The target is nucleoside triphosphate pyrophosphohydrolase from Roseobacteraceae.

Target sequence: MTTTYEEFSGAKIALIEGTRVVTYLRDNKPEIPFPGLWDLAGGGQENSETPEQCALRETKEEFGLDIDASRVVWRERCQAFTDTTKHSYFLVAHITPTEIATICFGDEGQYWQMMEIEAFLSHPKAIPQLQERLARFLSSQNC

Starting minibinder: QFEVTRYPPPPGGRQSYSMRLLQTILPVLLRHLKGPDISEAEREEILRDIREVLEAMARAARAQQ

This is the structural model for those sequences.
């Protein structure tokens, strides 16, 4: 094994424009994790992807956005949501109103929206670990 | 393990958050601190984040007076 790639469960990315973040509502199927909760872009690692490649591939698949890795301003290595012996990544990138206008939502999930960050952080039906990770990013920027 | 890679902030310096946003951030950090399976290193980082938010709230409160 001569690869430099890291095995991780997945990567999520907060795509922020001003006071809002790209979100989507997960399908309400009992067989999936977090059914019917508000989620951020991202998903499981495929092949030998870096965390940035993983999150940005999912962003293109789920929202039709083609964002370069140089746009990432935050990368946090965390425990995975469902298996505390694995790790995952939380990323942040900023997007523009022009990019938002190009969003074409895919087939996974009920629908998407630009949600106010305050609403996401306090939402009773948002994935709690993502609220925690986004709050950590925001607190680091305030300083 | 818990690790963060910090990129340079945008030009224009540190962002100043409203009291309302700070009041929304703090409960989430406190929930995280009290959560299961956090390491000692994660605890220290979360405590640092809480301190920064409390200091920002104090600054915001003084500016309102």
């Amino acid at each position: 094994m001569t690869t430099t790639y890291e095995e991780f469960s997945g990567a999520k990315i907060a795509l922020i424009e001003g006071t809002r973040v790209v979100t989507y509502l997960r399908d309400n199927k009992p067989e999936i994790p977090f059914p019917g909760l508000w989620d951020l872009a991202g998903g499981g690692q495929e092949n030998s992807e870096t965390p940035e490649q993983c999150a940005l591939r999912e962003t293109k698949e789920e929202f039709g956005l083609d964002i370069d890795a140089s746009r990432v301003v935050w990368r946090e290595r965390c425990q995975a949501f469902t298996d505390t012996t694995k790790h995952s990544y939380f990323l942040v990138a900023h997007i523009t109103p022009t990019e938002i206008a190009t969003i074409c939502f895919g087939d996974e999930g009920q629908y998407w929206q630009m949600m106010e960050i305050e609403a996401f952080l306090s939402h009773p039906k948002a994935i709690p670990q993502l609220q925690e990770r986004l709050a950590r990013f925001l607190s680091s920027q305030n300083c | 393990q818990f690790e963060v890679t910090r990129y340079p902030p945008p030009p224009g310096g540190r962002q100043s958050y409203s009291m309302r946003l700070l009041q929304t951030i703090l409960p989430v950090l406190l929930r995280h601190l009290k959560g299961p399976d956090i390491s000692e290193a994660e605890r220290e980082e979360i405590l640092r984040d809480i301190r920064e938010v409390l200091e920002a709230m104090a600054r915001a409160a003084r500016a309102q007076q």

All structures and binding effects below are computed predictions, not measurements.

Trial 1 gives the binder methionine in place of Tyr7, valine in place of Gln15 and phenylalanine in place of Arg20. Tyr7 rests on target Val73 and Trp74, Gln15 grazes target Gln141 and Asn142, and Arg20 pairs with target Glu118. After these swaps, predicted affinity is far lower. No reliable pose emerges, though losing the aromatic contact and salt bridge is a plausible cause.

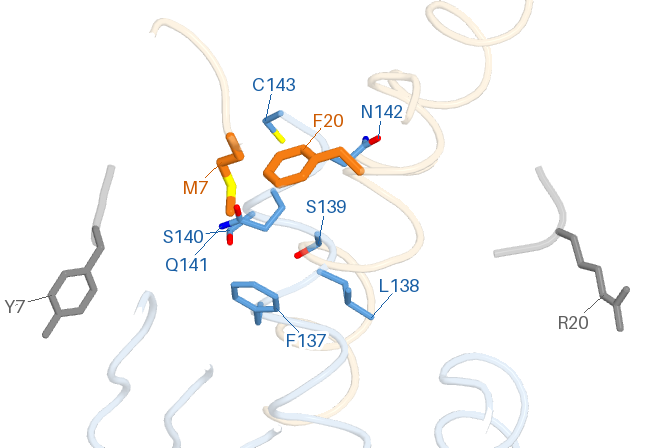
Met7 and Phe20 overlaid on the earlier pose, with target residues Phe137 to Cys143; old side chains are gray, new ones orange and target residues blue. The close-ups each come from a single predicted structure, whose polar contacts are dashed; the description keeps to bonds found in a majority of the models.

Trial 2 puts isoleucine in place of Val4, Leu29 and Val53, which touch target Trp74 and Glu76, Ala135 and Arg136, and Ser139, respectively. With all three included, the binder is expected to fall far behind the current lead, still the starting design. Its placement is uncertain, so contacts cannot explain why.

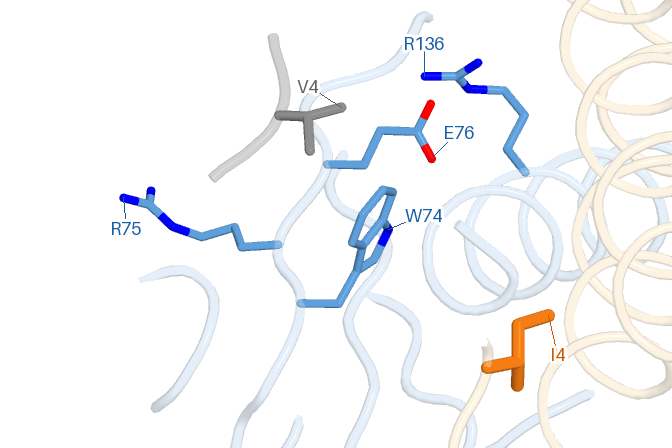
Ile4 overlaid on the earlier pose, with target Trp74 and Glu76.

Trial 3 tries alanine in place of Gln15, a loop residue skimming target Gln141 and Asn142. This variant probably binds about equally, according to the prediction. Alanine stays just as peripheral, suggesting that the glutamine contributes little.

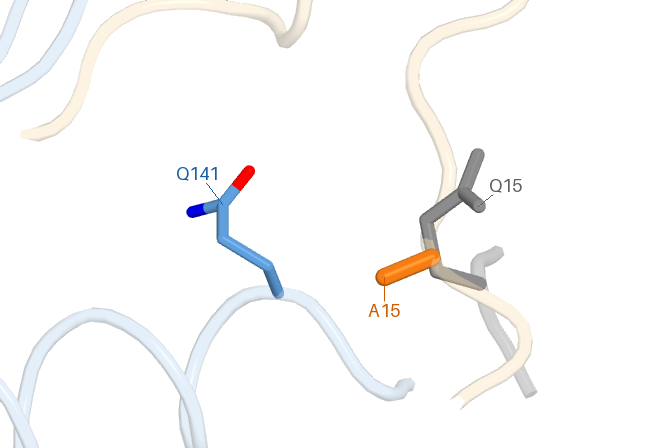
Ala15 with target Gln141.

Trial 4 has tryptophan in place of Glu3, aspartate in place of Arg31 and serine in place of Asp37. Glu3 pairs backbones with target Arg77, and Asp37 brushes target Gln79. Arg31 hydrogen-bonds to the target's Pro128 backbone and Gln131 and forms a salt bridge with its Glu132. With these swaps, modelled association seems to deteriorate sharply. There is no dependable pose, but aspartate would likely repel target Glu132.

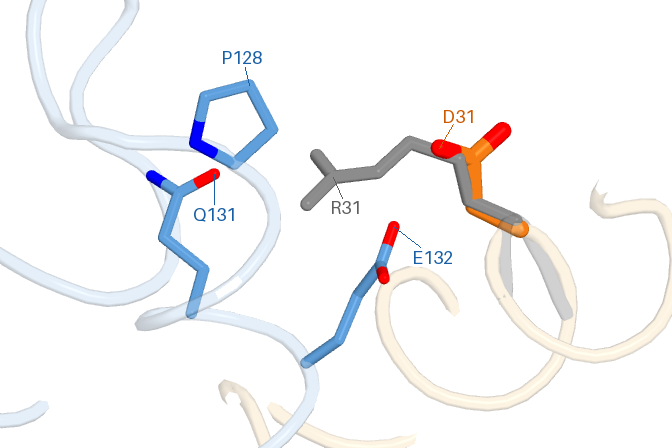
Asp31 overlaid on the earlier pose, with target Pro128, Gln131 and Glu132.

Trial 5 uses tyrosine in place of Gln1, leucine in place of Tyr7 and histidine in place of Leu21. The originals meet target Arg77, Val73 and Trp74, and Glu118, respectively. The predicted direction for binding is steeply downward. The complex is too uncertain to blame any one swap.

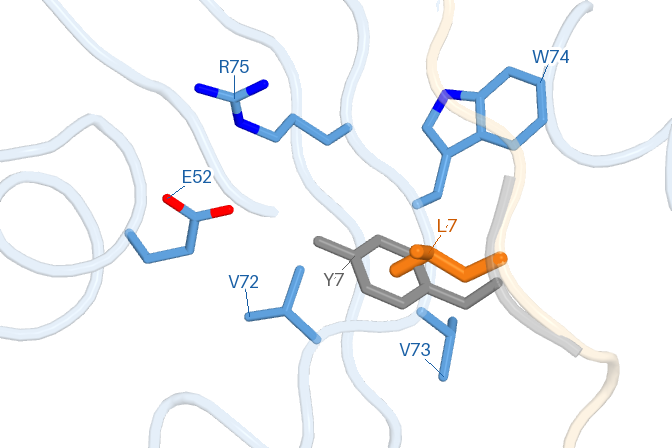
Leu7 with target Val72 through Arg75.

Trial 6 places isoleucine in place of Leu29, threonine in place of Asp37 and arginine in place of Glu45. Leu29 lies against target Ala135 and Arg136, while the others only graze target Gln79 and Arg136. After the swaps, computed affinity is much lower. Ile29 keeps only target Ala135, and Arg45 presses against target Arg136, so poorer packing and charge repulsion may both contribute.

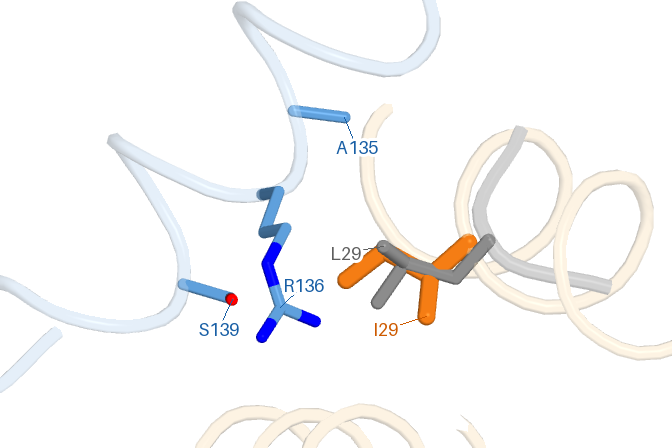
Ile29 with target Ala135, Arg136 and Ser139.

Trial 7 brings proline in place of Val28 and lysine in place of both Arg31 and Asp49. Val28 nestles among target Leu121, Gln131, Glu132 and Ala135, while Arg31 and Asp49 pair with target Glu132 and Arg136. As long as this set is included, the binder is predicted to badly underperform the current lead. No clear pose results. Proline may distort the helix, and Lys49 may repel target Arg136.

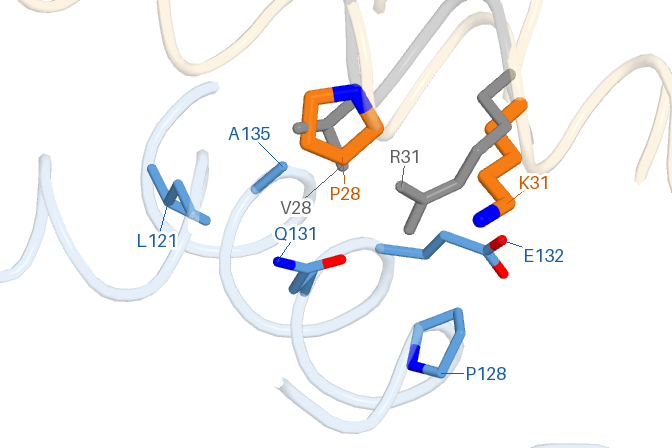
Pro28 and Lys31 with target Leu121, Gln131 and Glu132.

Trial 8 combines alanine in place of Ser18, lysine in place of Leu29 and valine in place of Asp37. Only Leu29 makes substantial contact, with target Ala135 and Arg136. The variant is predicted to bind far worse. It cannot be placed reliably, but a positive charge beside that arginine is a reasonable suspect.

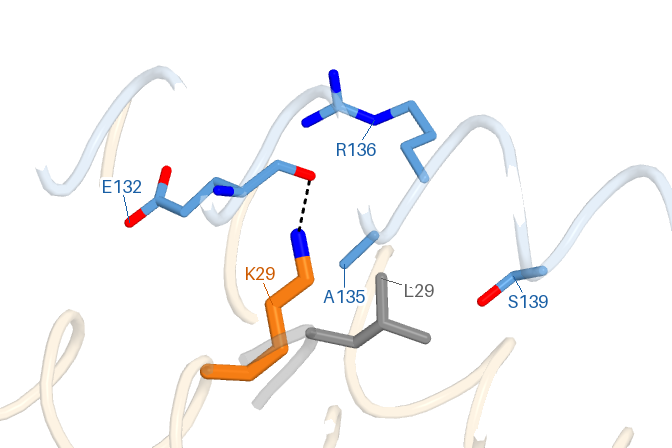
Lys29 with target Ala135 and Arg136.

Trial 9 tests methionine in place of the peripheral Gln15, lysine in place of Arg31 and alanine in place of Glu52. Arg31 engages target Pro128, Gln131 and Glu132, and binder Glu52 leans on target Cys143. With these swaps, predicted association seems to weaken. Lys31 makes no lasting contact, which suggests that charge alone cannot replace arginine's branched, hydrogen-bonding tip.

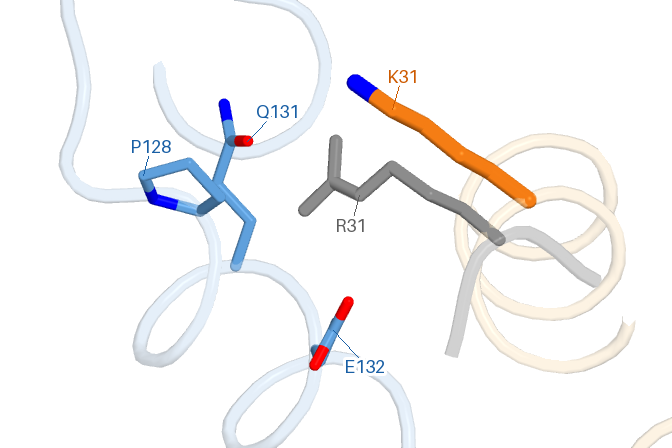
Lys31 with target Pro128, Gln131 and Glu132.

Trial 10 puts arginine in place of Pro8, a loop residue with no stable target contact. Predicted binding moves in neither direction. The arginine finds no partner either, which probably explains the indifference.

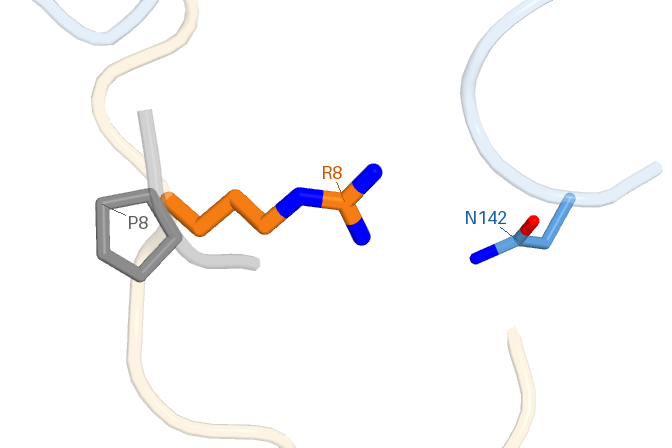
Arg8 with target Asn142.

Trial 11 isolates isoleucine in place of Val4, on the strand against target Trp74 and Glu76. After this swap, predicted affinity is about the same. Both contacts survive, so trial 2's drop probably involves its other swaps. The starting design remains the current lead.

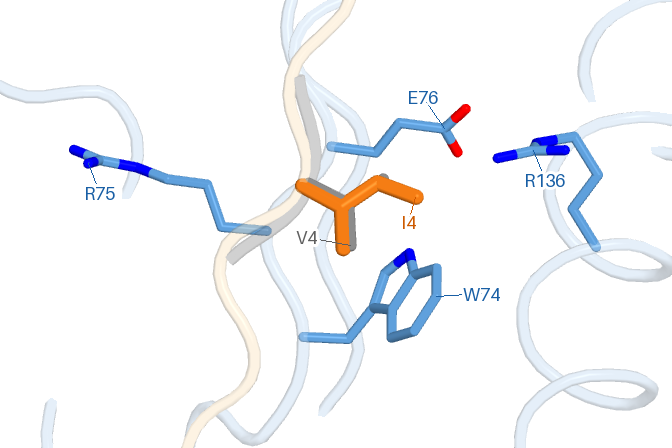
Ile4 with target Trp74 and Glu76.

Trial 12 has aspartate in place of both Phe2 and Leu29, plus asparagine in place of Leu22. Phe2 covers target Glu76 and Arg136, Leu29 meets target Ala135 and Arg136, and Leu22 has no regular partner. A binder carrying these swaps is expected to trail the current lead by far. No trustworthy pose appears, perhaps because two hydrophobic contacts give way to short, charged groups.

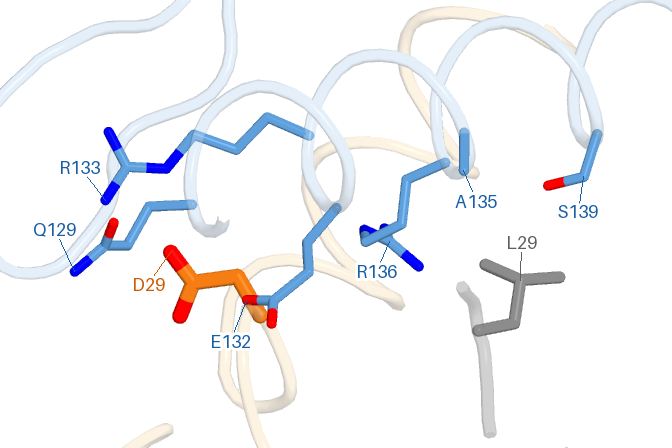
Asp29 overlaid on the earlier pose, with target Glu132, Ala135 and Arg136.

Trial 13 tries tryptophan in place of Phe2, asparagine in place of Arg31 and threonine in place of Ile46. Phe2 touches target Glu76 and Arg136, Arg31 holds the patch around target Glu132, and Ile46 grazes target Arg136. This variant probably binds much worse, going by the prediction. Trp2 and Thr46 gain hydrogen bonds to target Glu76 and Arg136, but Asn31 hardly reaches target Glu132, a loss that likely outweighs them.

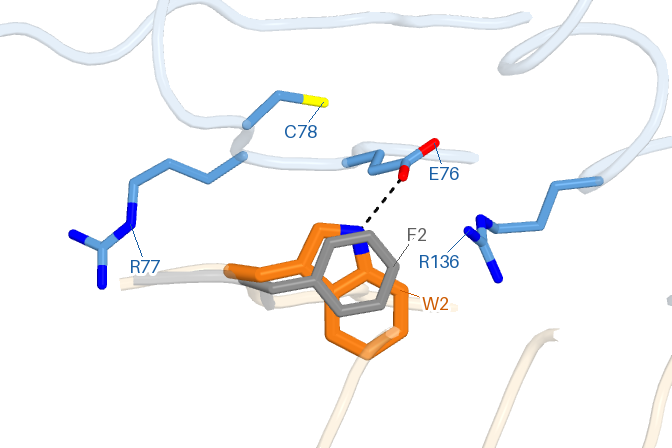
Trp2 with target Glu76 and Arg136.

Trial 14 uses glycine in place of Gln1, arginine in place of His32 and serine in place of Asp49. Gln1 bonds through its backbone to target Arg77, His32 touches target Glu132, and Asp49 engages target Arg136 and Ser139. With these swaps, modelled association seems to improve, and this becomes the current lead. Gly1 and Arg32 keep those contacts, while Ser49 retains the hydrogen bond to target Ser139 but loses the salt bridge. Elsewhere, Glu3 gains a salt bridge to target Arg77 and Tyr7 a backbone bond to target Val73. Better strand pairing may be the reason, but no single swap can claim it.

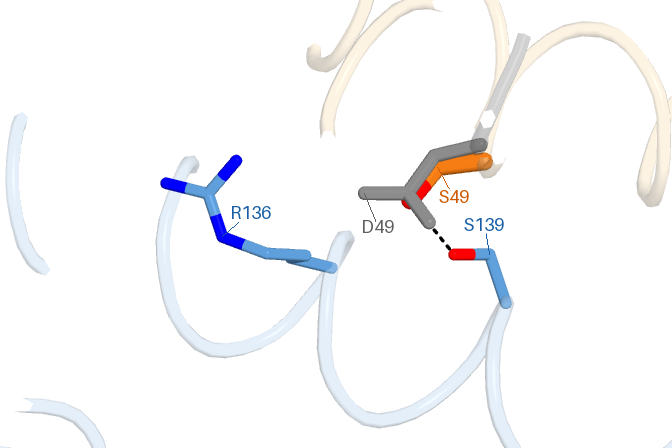
Ser49 with target Arg136 and Ser139.

Trial 15 adds isoleucine in place of both Tyr7 and Glu52, and threonine in place of Ile46. Tyr7 now lies along target Val72 to Trp74, Ile46 rests on target Arg136, and binder Glu52 skims target Ser139 and Cys143. The computed direction for binding is sharply downward. The binder shifts, with Ile7 nearly detached, Thr46 bonding to target Glu132 and Ile52 meeting target Arg136. The loosened strand may account for the drop.

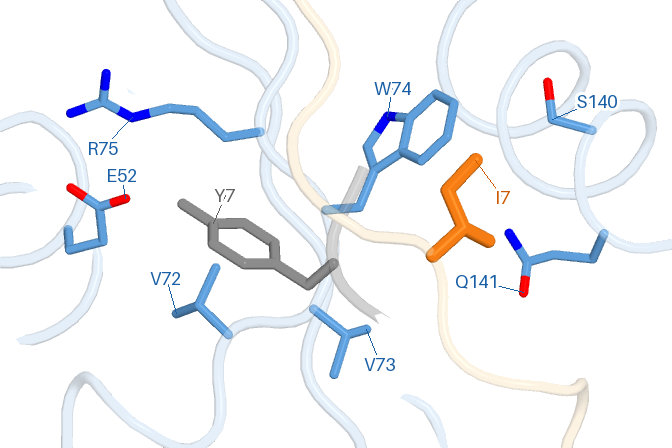
Ile7 with target Val72, Val73 and Trp74.

Trial 16 takes only threonine in place of Ile46, which sits against target Arg136. After this swap, predicted affinity is higher, and Thr46 joins the current lead. It hydrogen-bonds to that arginine, whose polar tip plausibly prefers a hydroxyl to a hydrocarbon. Its companion swaps therefore probably drive the losses in trials 13 and 15.

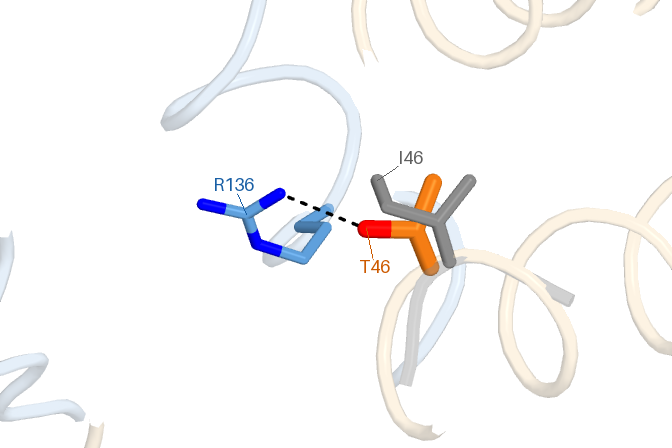
Thr46 with target Arg136.

Trial 17 revisits isoleucine in place of Val4, still against target Trp74 and Glu76. With it included, the binder is expected to track the current lead closely. Both contacts persist, so the extra methyl group appears to fit without helping, and Val4 stays.

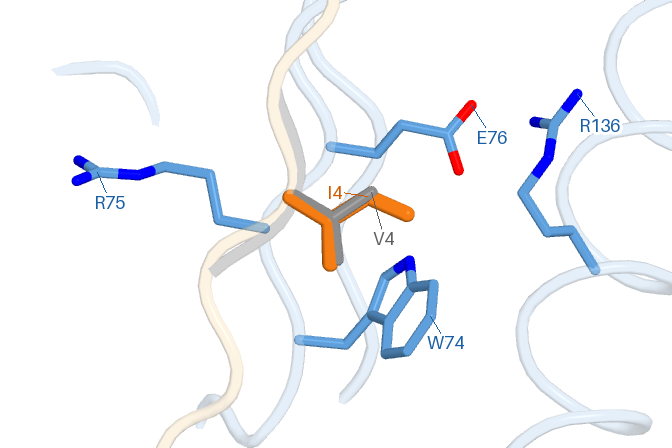
Ile4 with target Trp74, Arg75 and Glu76.

Trial 18 combines isoleucine in place of Tyr7, arginine in place of Pro8 and glutamine in place of Leu30. Only Tyr7 holds the target steadily, along its Val72 to Trp74. The variant is predicted to bind about equally and is not kept. Ile7 preserves the backbone bond to target Val73, which Arg8 also touches. The ring thus seems dispensable here, perhaps because the strand stays paired, casting suspicion on Ile52 in trial 15.

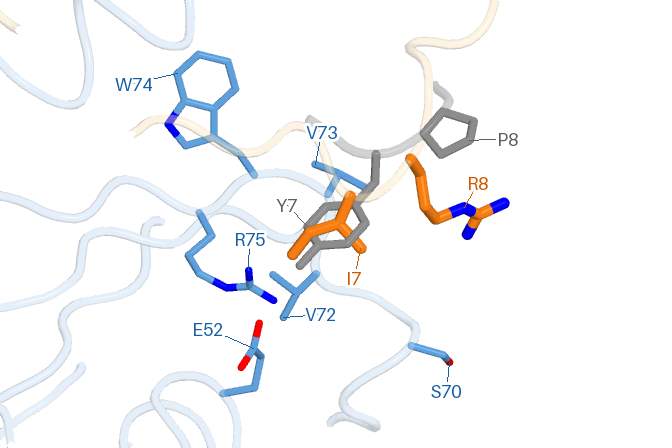
Ile7 and Arg8 with target Val72 through Arg75.

Trial 19 puts tyrosine in place of Arg31, the partner of target Pro128, Gln131 and Glu132. With this swap, computed association seems to deteriorate severely. Tyr31 holds no steady contact, the binder shifts, and Phe2 leaves target Glu76 and Arg136. As a lone swap, it strongly suggests that the arginine anchors the helix.

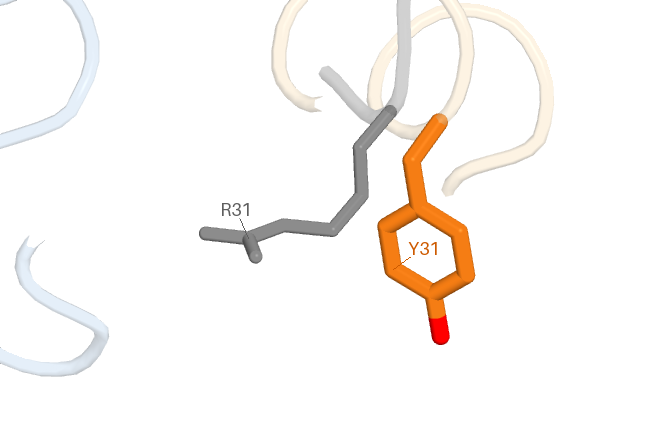
Tyrosine in place of Arg31, with the old binder overlaid on the new pose.

The best design overall comes from trial 16, carrying Gly1, Arg32, Thr46 and Ser49: GFEVTRYPPPPGGRQSYSMRLLQTILPVLLRRLKGPDISEAEREETLRSIREVLEAMARAARAQQ

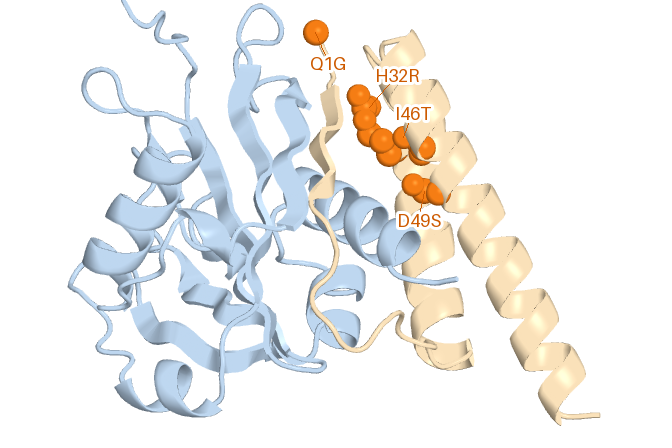
The final complex, with the target pale blue, the binder pale orange and side chains that differ from the start as orange spheres.

The predictions favor a binder strand whose positions 3, 5 and 7 pair backbones with target Arg77, Arg75 and Val73. Hydrophobic side chains accompany it: phenylalanine at 2, valine or isoleucine at 4, and tyrosine at 7, where isoleucine is tolerated in one setting. On the first helix, they favor arginine at 31 for target Pro128, Gln131 and Glu132. They also support keeping Val28 and Leu29 against target Ala135 and Arg20 opposite target Glu118, though that evidence comes only from combined swaps. On the second helix, they favor threonine at 46 for target Arg136 and accommodate serine at 49 for target Ser139.

The clearest thing to avoid is replacing Arg31. Less directly, the predictions also argue against proline at 28, isoleucine or charged residues at 29, positive charge at 45 or 49, and changes that loosen the strand pairing.